Q: The target is the signal recognition particle 19 kDa protein: MAGATTAASPADKERFICIYPAYLNNKKTIAEGRRIPIDKAVENPTSTEIQDVCAAVGFNVLLEKNKMYPREWNRDVQYRGRVRIQLKQDDGNPCLPQFPTRKSVMLYAAETIPKLKTRTQKIGSNDQSLQQGEGGKKGL

The starting minibinder is: SEADIVRAQIAEVERQMRALLAVIDAYVARYELSEDDDAIRTELELHDEYQVLRDRLEALEEELAALQ

In silico complex, binder last:
């Protein structure tokens, strides 16, 4: 296959793959968006967490904070967003040889997110299901 | 009334979103986890089309709220 014709730039984001939080979420069914086995998924990942782990290994990453997976119903900020990642170079070869496919990146991200400092240093905390603004205006 | 017009526009956008979501679901069922570049791009194009409708719905909901 012919590779992409140019180096990745903001104008060339169409050549980036897309990863939504729902793809990695063990609280979602396949119908709701999960794309990896539930035993390899992670609880409620955020688009920022996905961005962080992918950028750390060297991917060219674009975060699109206001895009949501079509079946995502929860409008809370933590469920918003998607991550665009340049998987392949212009010649079609993987940008990072250890990550030849979208699935390989998703599995890595799901495995690594639980190891982030933000998750390991805050584990003693339970969220009280933050009551910001009564959620979607229905709390009454 | 103006609010009734906006409500009709909302209903139409919601119908379009349901129809597009059905297309997306059928696409996912057929090409789930495909690593083919064309399949991935097509799925993303469908998602972007859905987002346009979602943005339009939100704008109409804000317009309706302002009329009430």
């Amino acid at each position: 296959m012919a590779g992409a014709t140019t180096a990745a730039s903001p104008a060339d984001k169409e050549r980036f793959i897309c990863i939504y939080p729902a793809y990695l979420n063990n609280k979602k069914t396949i119908a709701e968006g999960r794309r990896i086995p539930i035993d390899k998924a992670v609880e409620n990942p955020t688009s920022t967490e996905i961005q962080d782990v992918c950028a750390a290994v060297g991917f060219n990453v674009l975060l699109e904070k206001n895009k949501m997976y079509p079946r995502e119903w929860n409008r809370d900020v933590q469920y918003r967003g998607r991550v665009r990642i340049q998987l392949k170079q212009d010649d079609g070869n993987p940008c990072l040889p250890q990550f030849p496919t979208r699935k390989s990146v998703m599995l890595y991200a799901a495995e690594t997110i639980p190891k982030l400092k933000t998750r390991t240093q805050k584990i003693g905390s339970n969220d009280q299901s933050l009551q910001q603004g009564e959620g979607g205006k229905k709390g009454l | 009334s103006e609010a009734d017009i906006v409500r009709a526009q909302i209903a139409e956008v919601e119908r379009q979103m349901r129809a597009l979501l059905a297309v997306i679901d059928a696409y996912v069922a057929r090409y789930e986890l495909s690593e083919d570049d064309d399949a991935i791009r097509t799925e993303l194009e469908l998602h972007d089309e859905y987002q346009v409708l979602r943005d339009r719905l939100e704008a109409l909901e804000e317009e309706l709220a302002a009329l009430q």

Every structure and every shift in binding described here is computed, not measured.

What happens with Asp48→Tyr, in the binder's second helix?

A: The modelled interface deteriorates sharply. Asp48 forms a salt bridge with the target's Arg82, and tyrosine replaces that small acid with a bulky, neutral ring. The binder can no longer be placed reliably on the target, so lost charge and added bulk are both plausible causes. The starting design remains the running best.

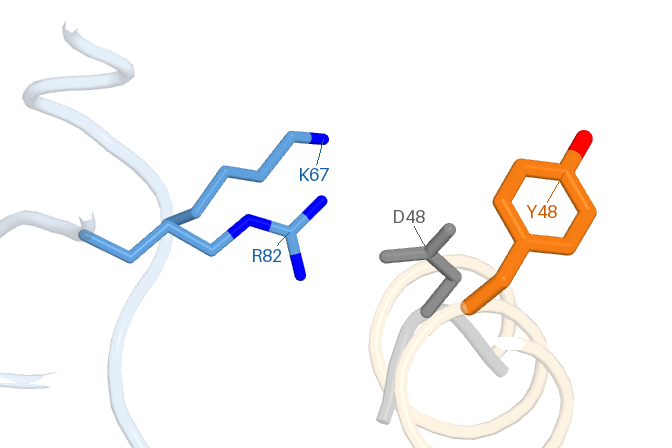
Asp48→Tyr near the target's Lys67 and Arg82, with the old side chain in gray, the new one in orange and target residues in blue. The close-ups each come from a single predicted structure, whose polar contacts are dashed; some don't hold up in repeat predictions, and the text doesn't count them.

Q: What about His47→Val, one position earlier?

A: Predicted affinity falls steeply, and the change is dropped. His47 hydrogen-bonds to the target's Tyr20 and rests against Tyr20, Tyr69 and Pro70. With valine, no dependable binding arrangement emerges. A short, branched side chain offers neither a flat ring nor a hydrogen-bonding group, and this aromatic patch may need both.

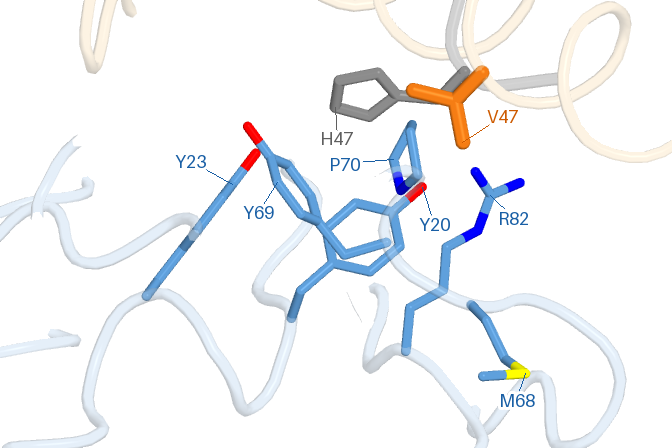
His47→Val among the target's Tyr20, Tyr69, Pro70 and neighboring residues.

Q: How does Asp48→Ala fare?

A: Its predicted effect is negative, so Asp48 stays. Alanine gives up the salt bridge to the target's Arg82 and makes no lasting contact in its place. Since alanine adds no bulk, the charge pair itself appears to matter. The heavier loss with tyrosine may reflect crowding on top of that.

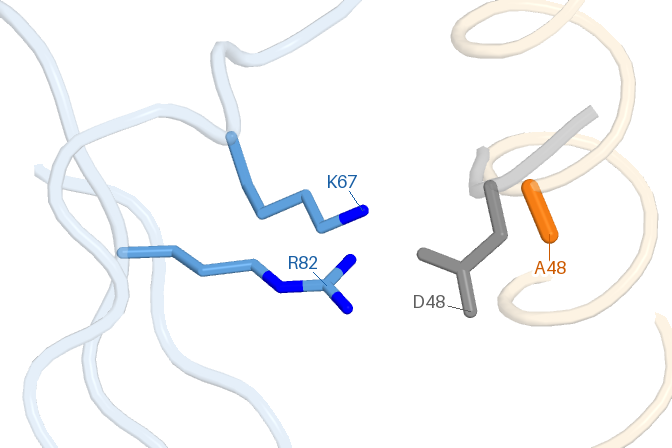
Asp48→Ala beside the target's Lys67 and Arg82.

Q: And Glu58→Pro, farther along the second helix?

A: Predicted affinity is about level, and the running best stands. Neither residue holds a consistent contact with the target in this comparison. Proline usually strains a helix because it lacks a backbone amide hydrogen, but no clear cost shows here.

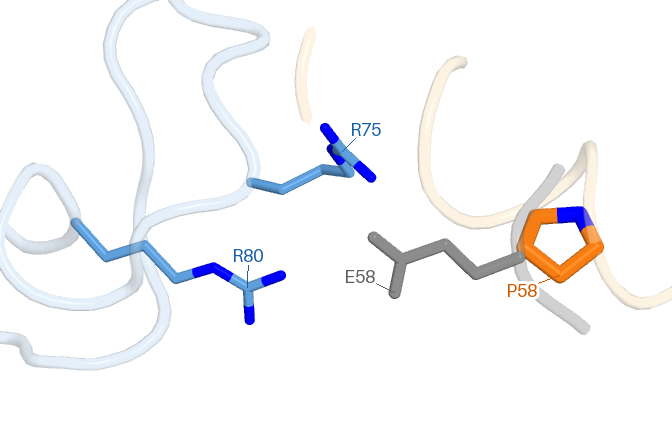
Glu58→Pro with the target's Arg75 and Arg80.

Q: What does Leu21→Gly do in the first helix?

A: The modelled interface comes out about even, so the change is not kept. Leu21 lies against the target's Pro70 and Arg71, whereas glycine makes a backbone hydrogen bond to Arg71. Elsewhere, the binder's Ser34 gains a backbone hydrogen bond to target Arg102, and its Asp37 gains a salt bridge to target Arg15. These polar contacts may offset the lost packing.

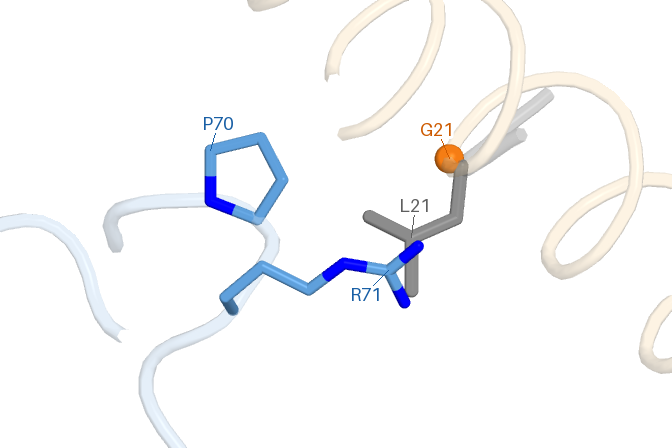
Leu21→Gly next to the target's Pro70 and Arg71.

Q: What comes of Tyr50→Phe, in the second helix?

A: The modelled interface improves, and this design becomes the running best. Both rings sit against the target's Pro70, so the contacts alone do not explain the gain. Phenylalanine lacks only the hydroxyl, and a less polar ring may be easier to bury beside proline.

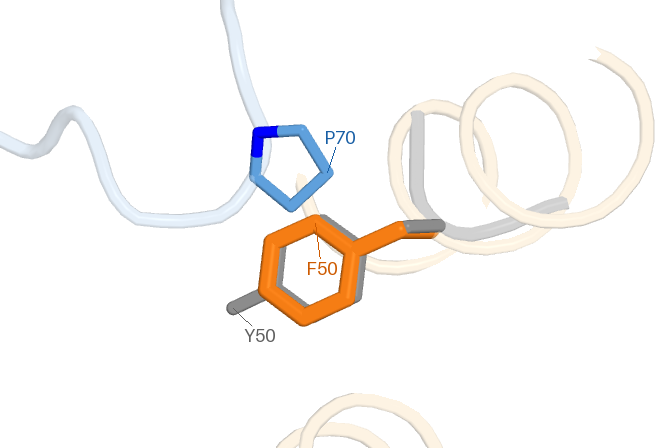
Tyr50→Phe alongside the target's Pro70.

Q: With Phe50 in place, how does the neighboring Gln51→Ile do?

A: Predicted affinity falls, and Gln51 is retained. Glutamine both leans on the target's Lys67 and hydrogen-bonds to the backbone of its Met68. Isoleucine preserves the Lys67 contact but has no side-chain amide to bond with, which suggests that packing is only part of this position's job.

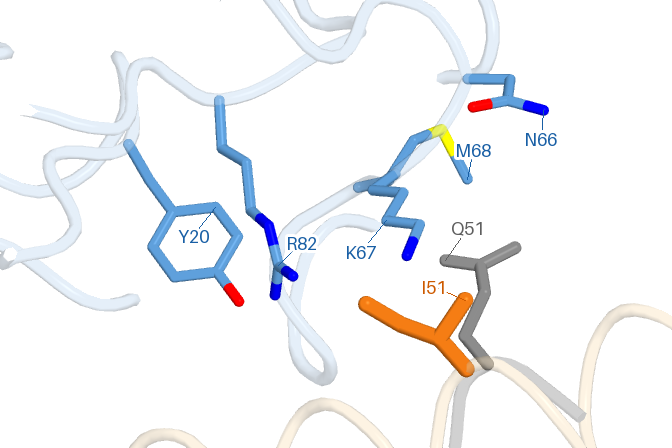
Gln51→Ile near the target's Asn66, Lys67 and Met68.

Q: And Ile40→Gln, early in the second helix?

A: The predicted effect is positive, and Gln40 joins Phe50 in the running best. Old and new side chains both lie against the target's Arg102. Meanwhile, binder Arg41 gains contact with target Arg15, and binder Leu33 loses contact with target Arg35. A polar amide may suit a charged neighbor better than a hydrocarbon does, though no new hydrogen bond appears to support that idea.

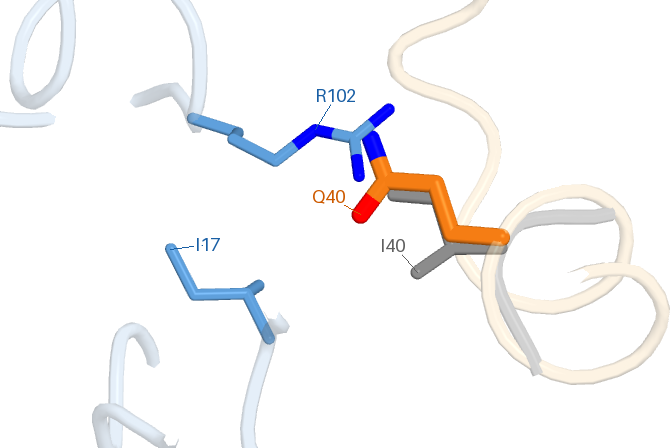
Ile40→Gln with the target's Ile17 and Arg102.

Q: What is the result of Asp48→Glu?

A: The modelled interface deteriorates, so aspartate stays. Glutamate keeps the salt bridge with the target's Arg82 and adds one with Lys67. However, the binder's Glu58, which in the running best lies against target Arg75 and pairs with its charge, loses both interactions. The longer acid may alter how the helix sits. Taken with alanine and tyrosine, this suggests that position 48 depends on reach as well as charge.

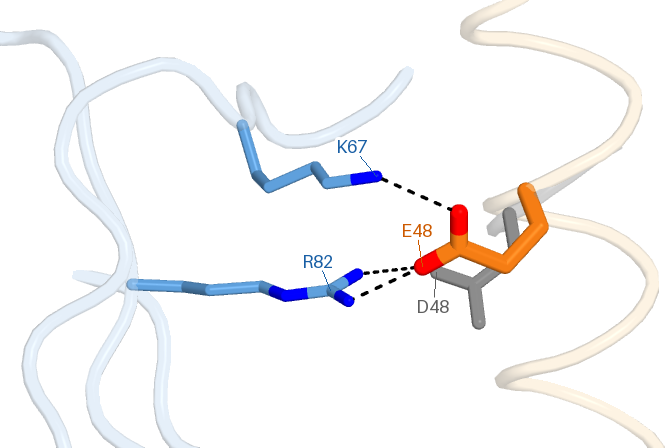
Asp48→Glu close to the target's Lys67 and Arg82.

Q: How about Ile24→Val, in the first helix?

A: The predicted effect is neutral, and Ile24 remains. The shorter valine no longer stays in touch with the target's Pro70. Elsewhere, binder Leu33 regains target Arg35, and binder Glu43 forms a salt bridge with target Arg102, which may balance the loss.

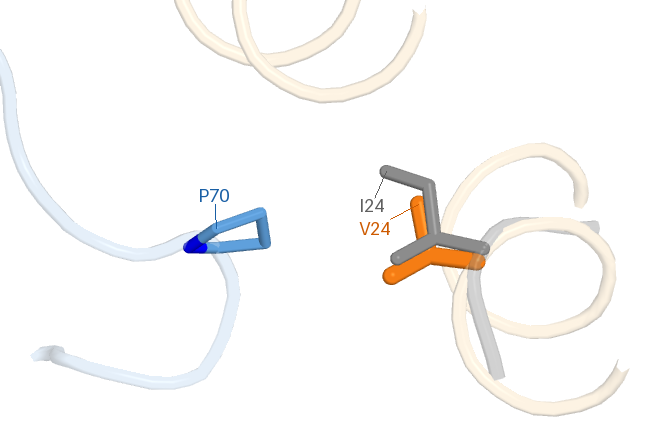
Ile24→Val beside the target's Pro70.

Q: What does His47→Ile give?

A: A large fall in predicted affinity, leaving the running best as it is. Histidine's contacts with the target's Tyr20, Tyr69 and Pro70 give way to a glancing touch on Tyr23. The binder shifts, its Leu21 and Ile24 leaving target Pro70 and its Glu35 no longer resting on target Arg102. With valine also faring badly, histidine's ring and hydrogen bond seem to help position the whole binder.

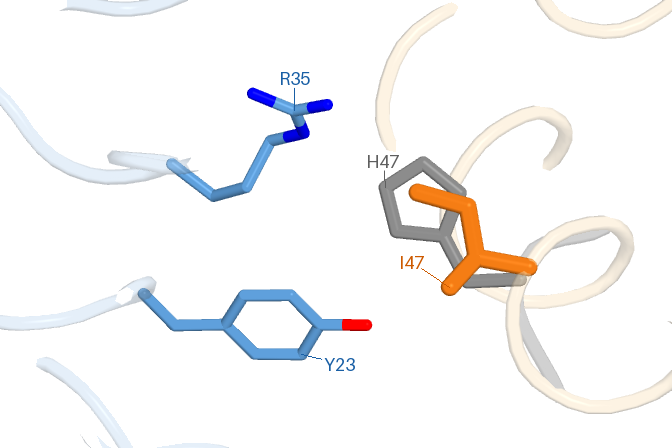
His47→Ile with the target's Tyr23 and Arg35, the old binder overlaid on the new pose.

Q: What about Glu35→Gln, in the loop between the binder's helices?

A: The predicted effect is strongly negative, and Glu35 is kept. Glutamate nestles against the target's Thr101 and Arg102 and hydrogen-bonds to the backbone of Arg102 and Lys103. Glutamine holds none of this. The binder moves, and its Gln51, Arg54 and Glu58 lose contacts with target Lys67, Glu72 and Arg75, respectively. The two side chains are nearly the same size, so charge is the likely difference: a carboxylate is well suited to exposed backbone amides at the start of a helix.

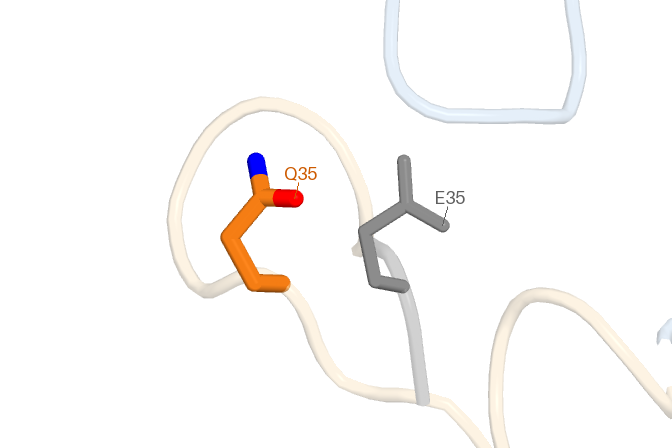
Glu35→Gln, with the old binder overlaid on the new pose and no target residue near enough to show.

Q: And Glu32→Gly, in the same loop?

A: Predicted affinity rises, so the running best now carries Gly32, Gln40 and Phe50. Glu32 only grazes the target's Ile30 and Arg35, while glycine makes backbone hydrogen bonds to Arg35 and Arg102. Binder Leu33 also settles against target Arg35, although binder Arg41 loses target Arg15. Glycine can adopt backbone angles that are costly for other residues, which probably lets the loop turn toward Arg35 and Arg102.

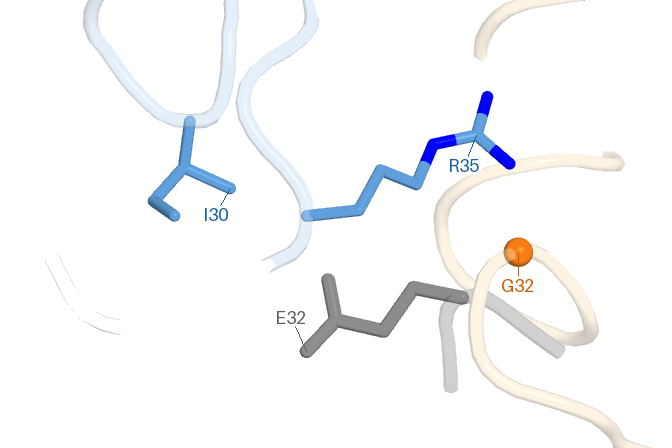
Glu32→Gly near the target's Ile30 and Arg35.

Q: How does Glu35→Tyr do on that background?

A: The modelled interface deteriorates badly, and the change is set aside. Tyrosine still lies against the target's Thr101 and Arg102, but the hydrogen bonds to the backbone there are gone. Binder Gln40 picks up target Ile17, while binder Gly32, Gln51 and Arg54 lose contacts with target Arg35, Asn66 and Met68, respectively. As with glutamine, the likely lesson is that a neutral side chain cannot stand in for this acid.

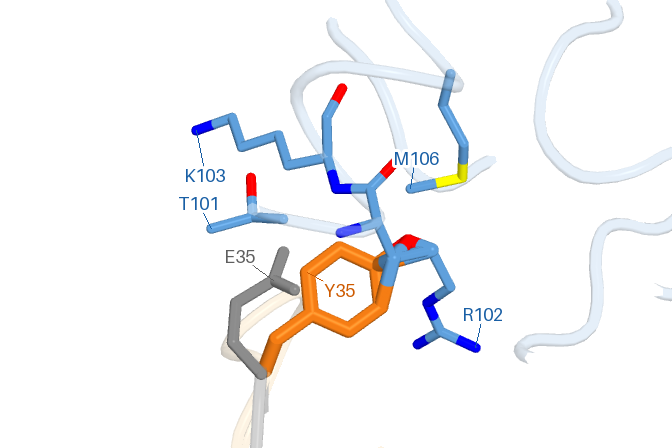
Glu35→Tyr among the target's Thr101, Arg102, Lys103 and Met106.

Q: What follows from Asp37→Pro, at the start of the second helix?

A: Predicted affinity is essentially unchanged, and Asp37 stays. Although it pairs with the target's Lys88 in the starting design, it only brushes that lysine in the running best. Proline makes no lasting contact, so little is lost, and the first turn of a helix generally accommodates it well.

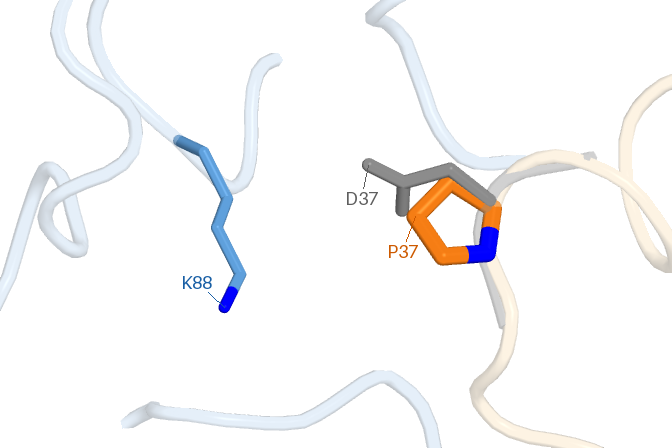
Asp37→Pro with the target's Lys88.

Q: And Gln40→Phe?

A: Predicted affinity falls a long way, so Gln40 is carried on. Phenylalanine trades the contact with the target's Arg102 for packing against Ile17 and Cys18, on a strand. Isoleucine and glutamine both stay with Arg102, so leaving it, or wedging a large ring against the strand, may be the cost. Of the three, the polar side chain does best.

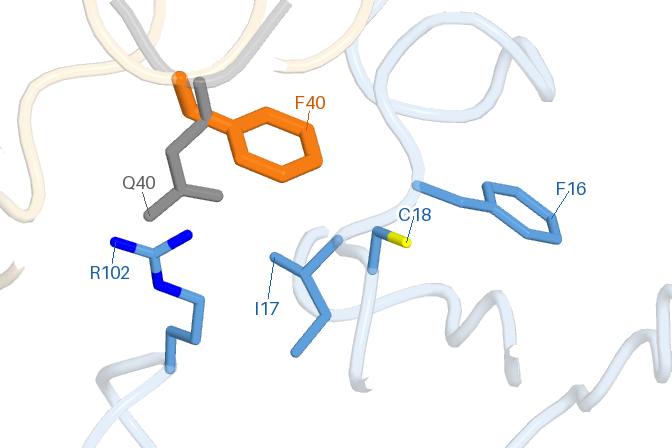
Gln40→Phe among the target's Phe16, Ile17, Cys18 and Arg102.

Q: What does Glu61→Arg do, late in the second helix?

A: The modelled interface holds about steady, and the running best is unaltered. The salt bridge from Glu61 to the target's Arg75 disappears, and arginine finds no stable partner. Binder Arg54 ends up near the like-charged Arg75 and stops resting on target Met68, while binder Gln51 loses its bond to the backbone of target Asn66. The contacts do not explain why this costs so little.

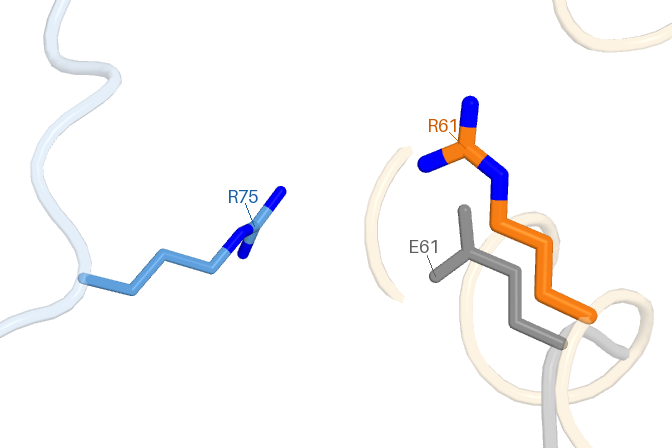
Glu61→Arg beside the target's Arg75.

Q: Back in the loop, how does Gly32→Asp fare?

A: Its predicted effect is heavily negative, and Gly32 remains. The backbone hydrogen bonds to the target's Arg35 and Arg102 vanish, and aspartate holds no contact of its own. Binder Leu33 also leaves Arg35, and binder Glu35 loses both its packing and its hydrogen bond at Arg102. Both acids do worse than glycine despite the nearby arginines, which suggests that backbone shape counts for more than charge here.

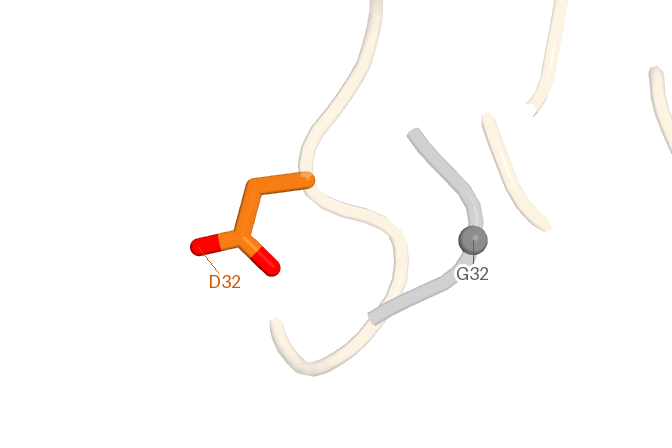
Gly32→Asp, with the old binder superimposed on the new pose and no target residue within drawing range.

Q: What about Ala8→Gly, in the first helix?

A: Predicted affinity hardly moves, and the change is not adopted. Neither residue has a sustained contact with the target. Glycine tends to loosen a helix, but no penalty is evident at this position.

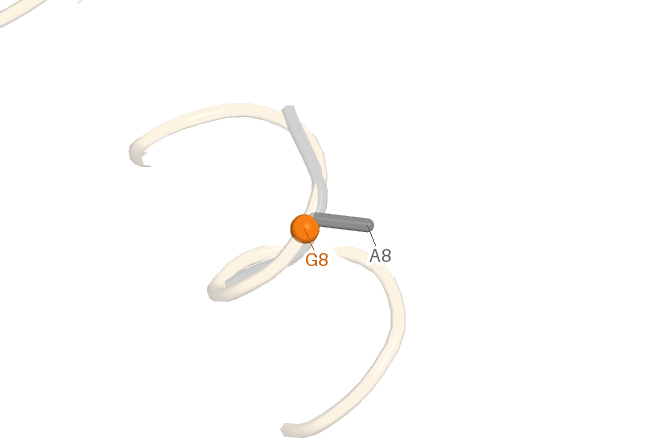
Ala8→Gly, with no target residue close enough to appear.

Q: Which design is best overall?

A: The one combining Glu32→Gly, Ile40→Gln and Tyr50→Phe. Its modelled interface is greatly improved over the start and is predicted with confidence.

Its sequence is: SEADIVRAQIAEVERQMRALLAVIDAYVARYGLSEDDDAQRTELELHDEFQVLRDRLEALEEELAALQ

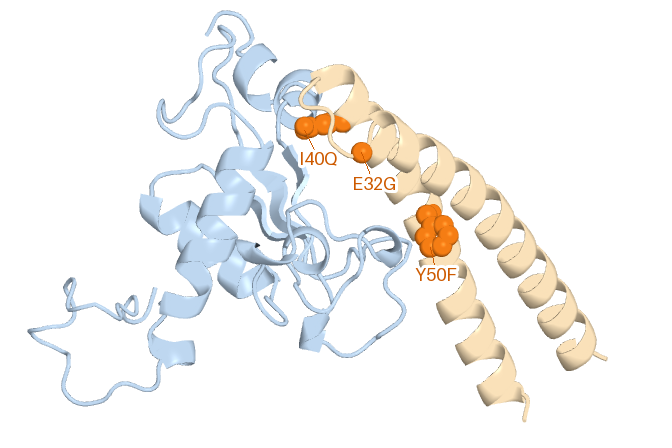
The whole final complex, with the target in pale blue, the binder in pale orange and side chains that differ from the start as orange spheres.

Q: What does this target want from a binder?

A: The predictions favor two anchoring regions. On the binder's second helix, His47 supplies a hydrogen-bonding ring for the patch formed by the target's Tyr20, Tyr69 and Pro70. Beside it, Asp48 offers a short acid to target Arg82, Phe50 a nonpolar ring to target Pro70, and Gln51 an amide to the target's backbone at Asn66 and Met68.

In the binder's loop, they favor Glu35, an acid that meets the backbone of target Arg102 and Lys103, and Gly32, whose own backbone reaches target Arg35 and Arg102. Nearby, binder position 40 does best with polar glutamine against Arg102.

They disfavor branched hydrocarbons at binder positions 47 and 51, neutral replacements at 35 and 48, a longer acid at 48, an acid at 32 and a large ring at 40. The individual changes at 8, 21, 24, 37, 58 and 61 are tolerated but bring no predicted gain.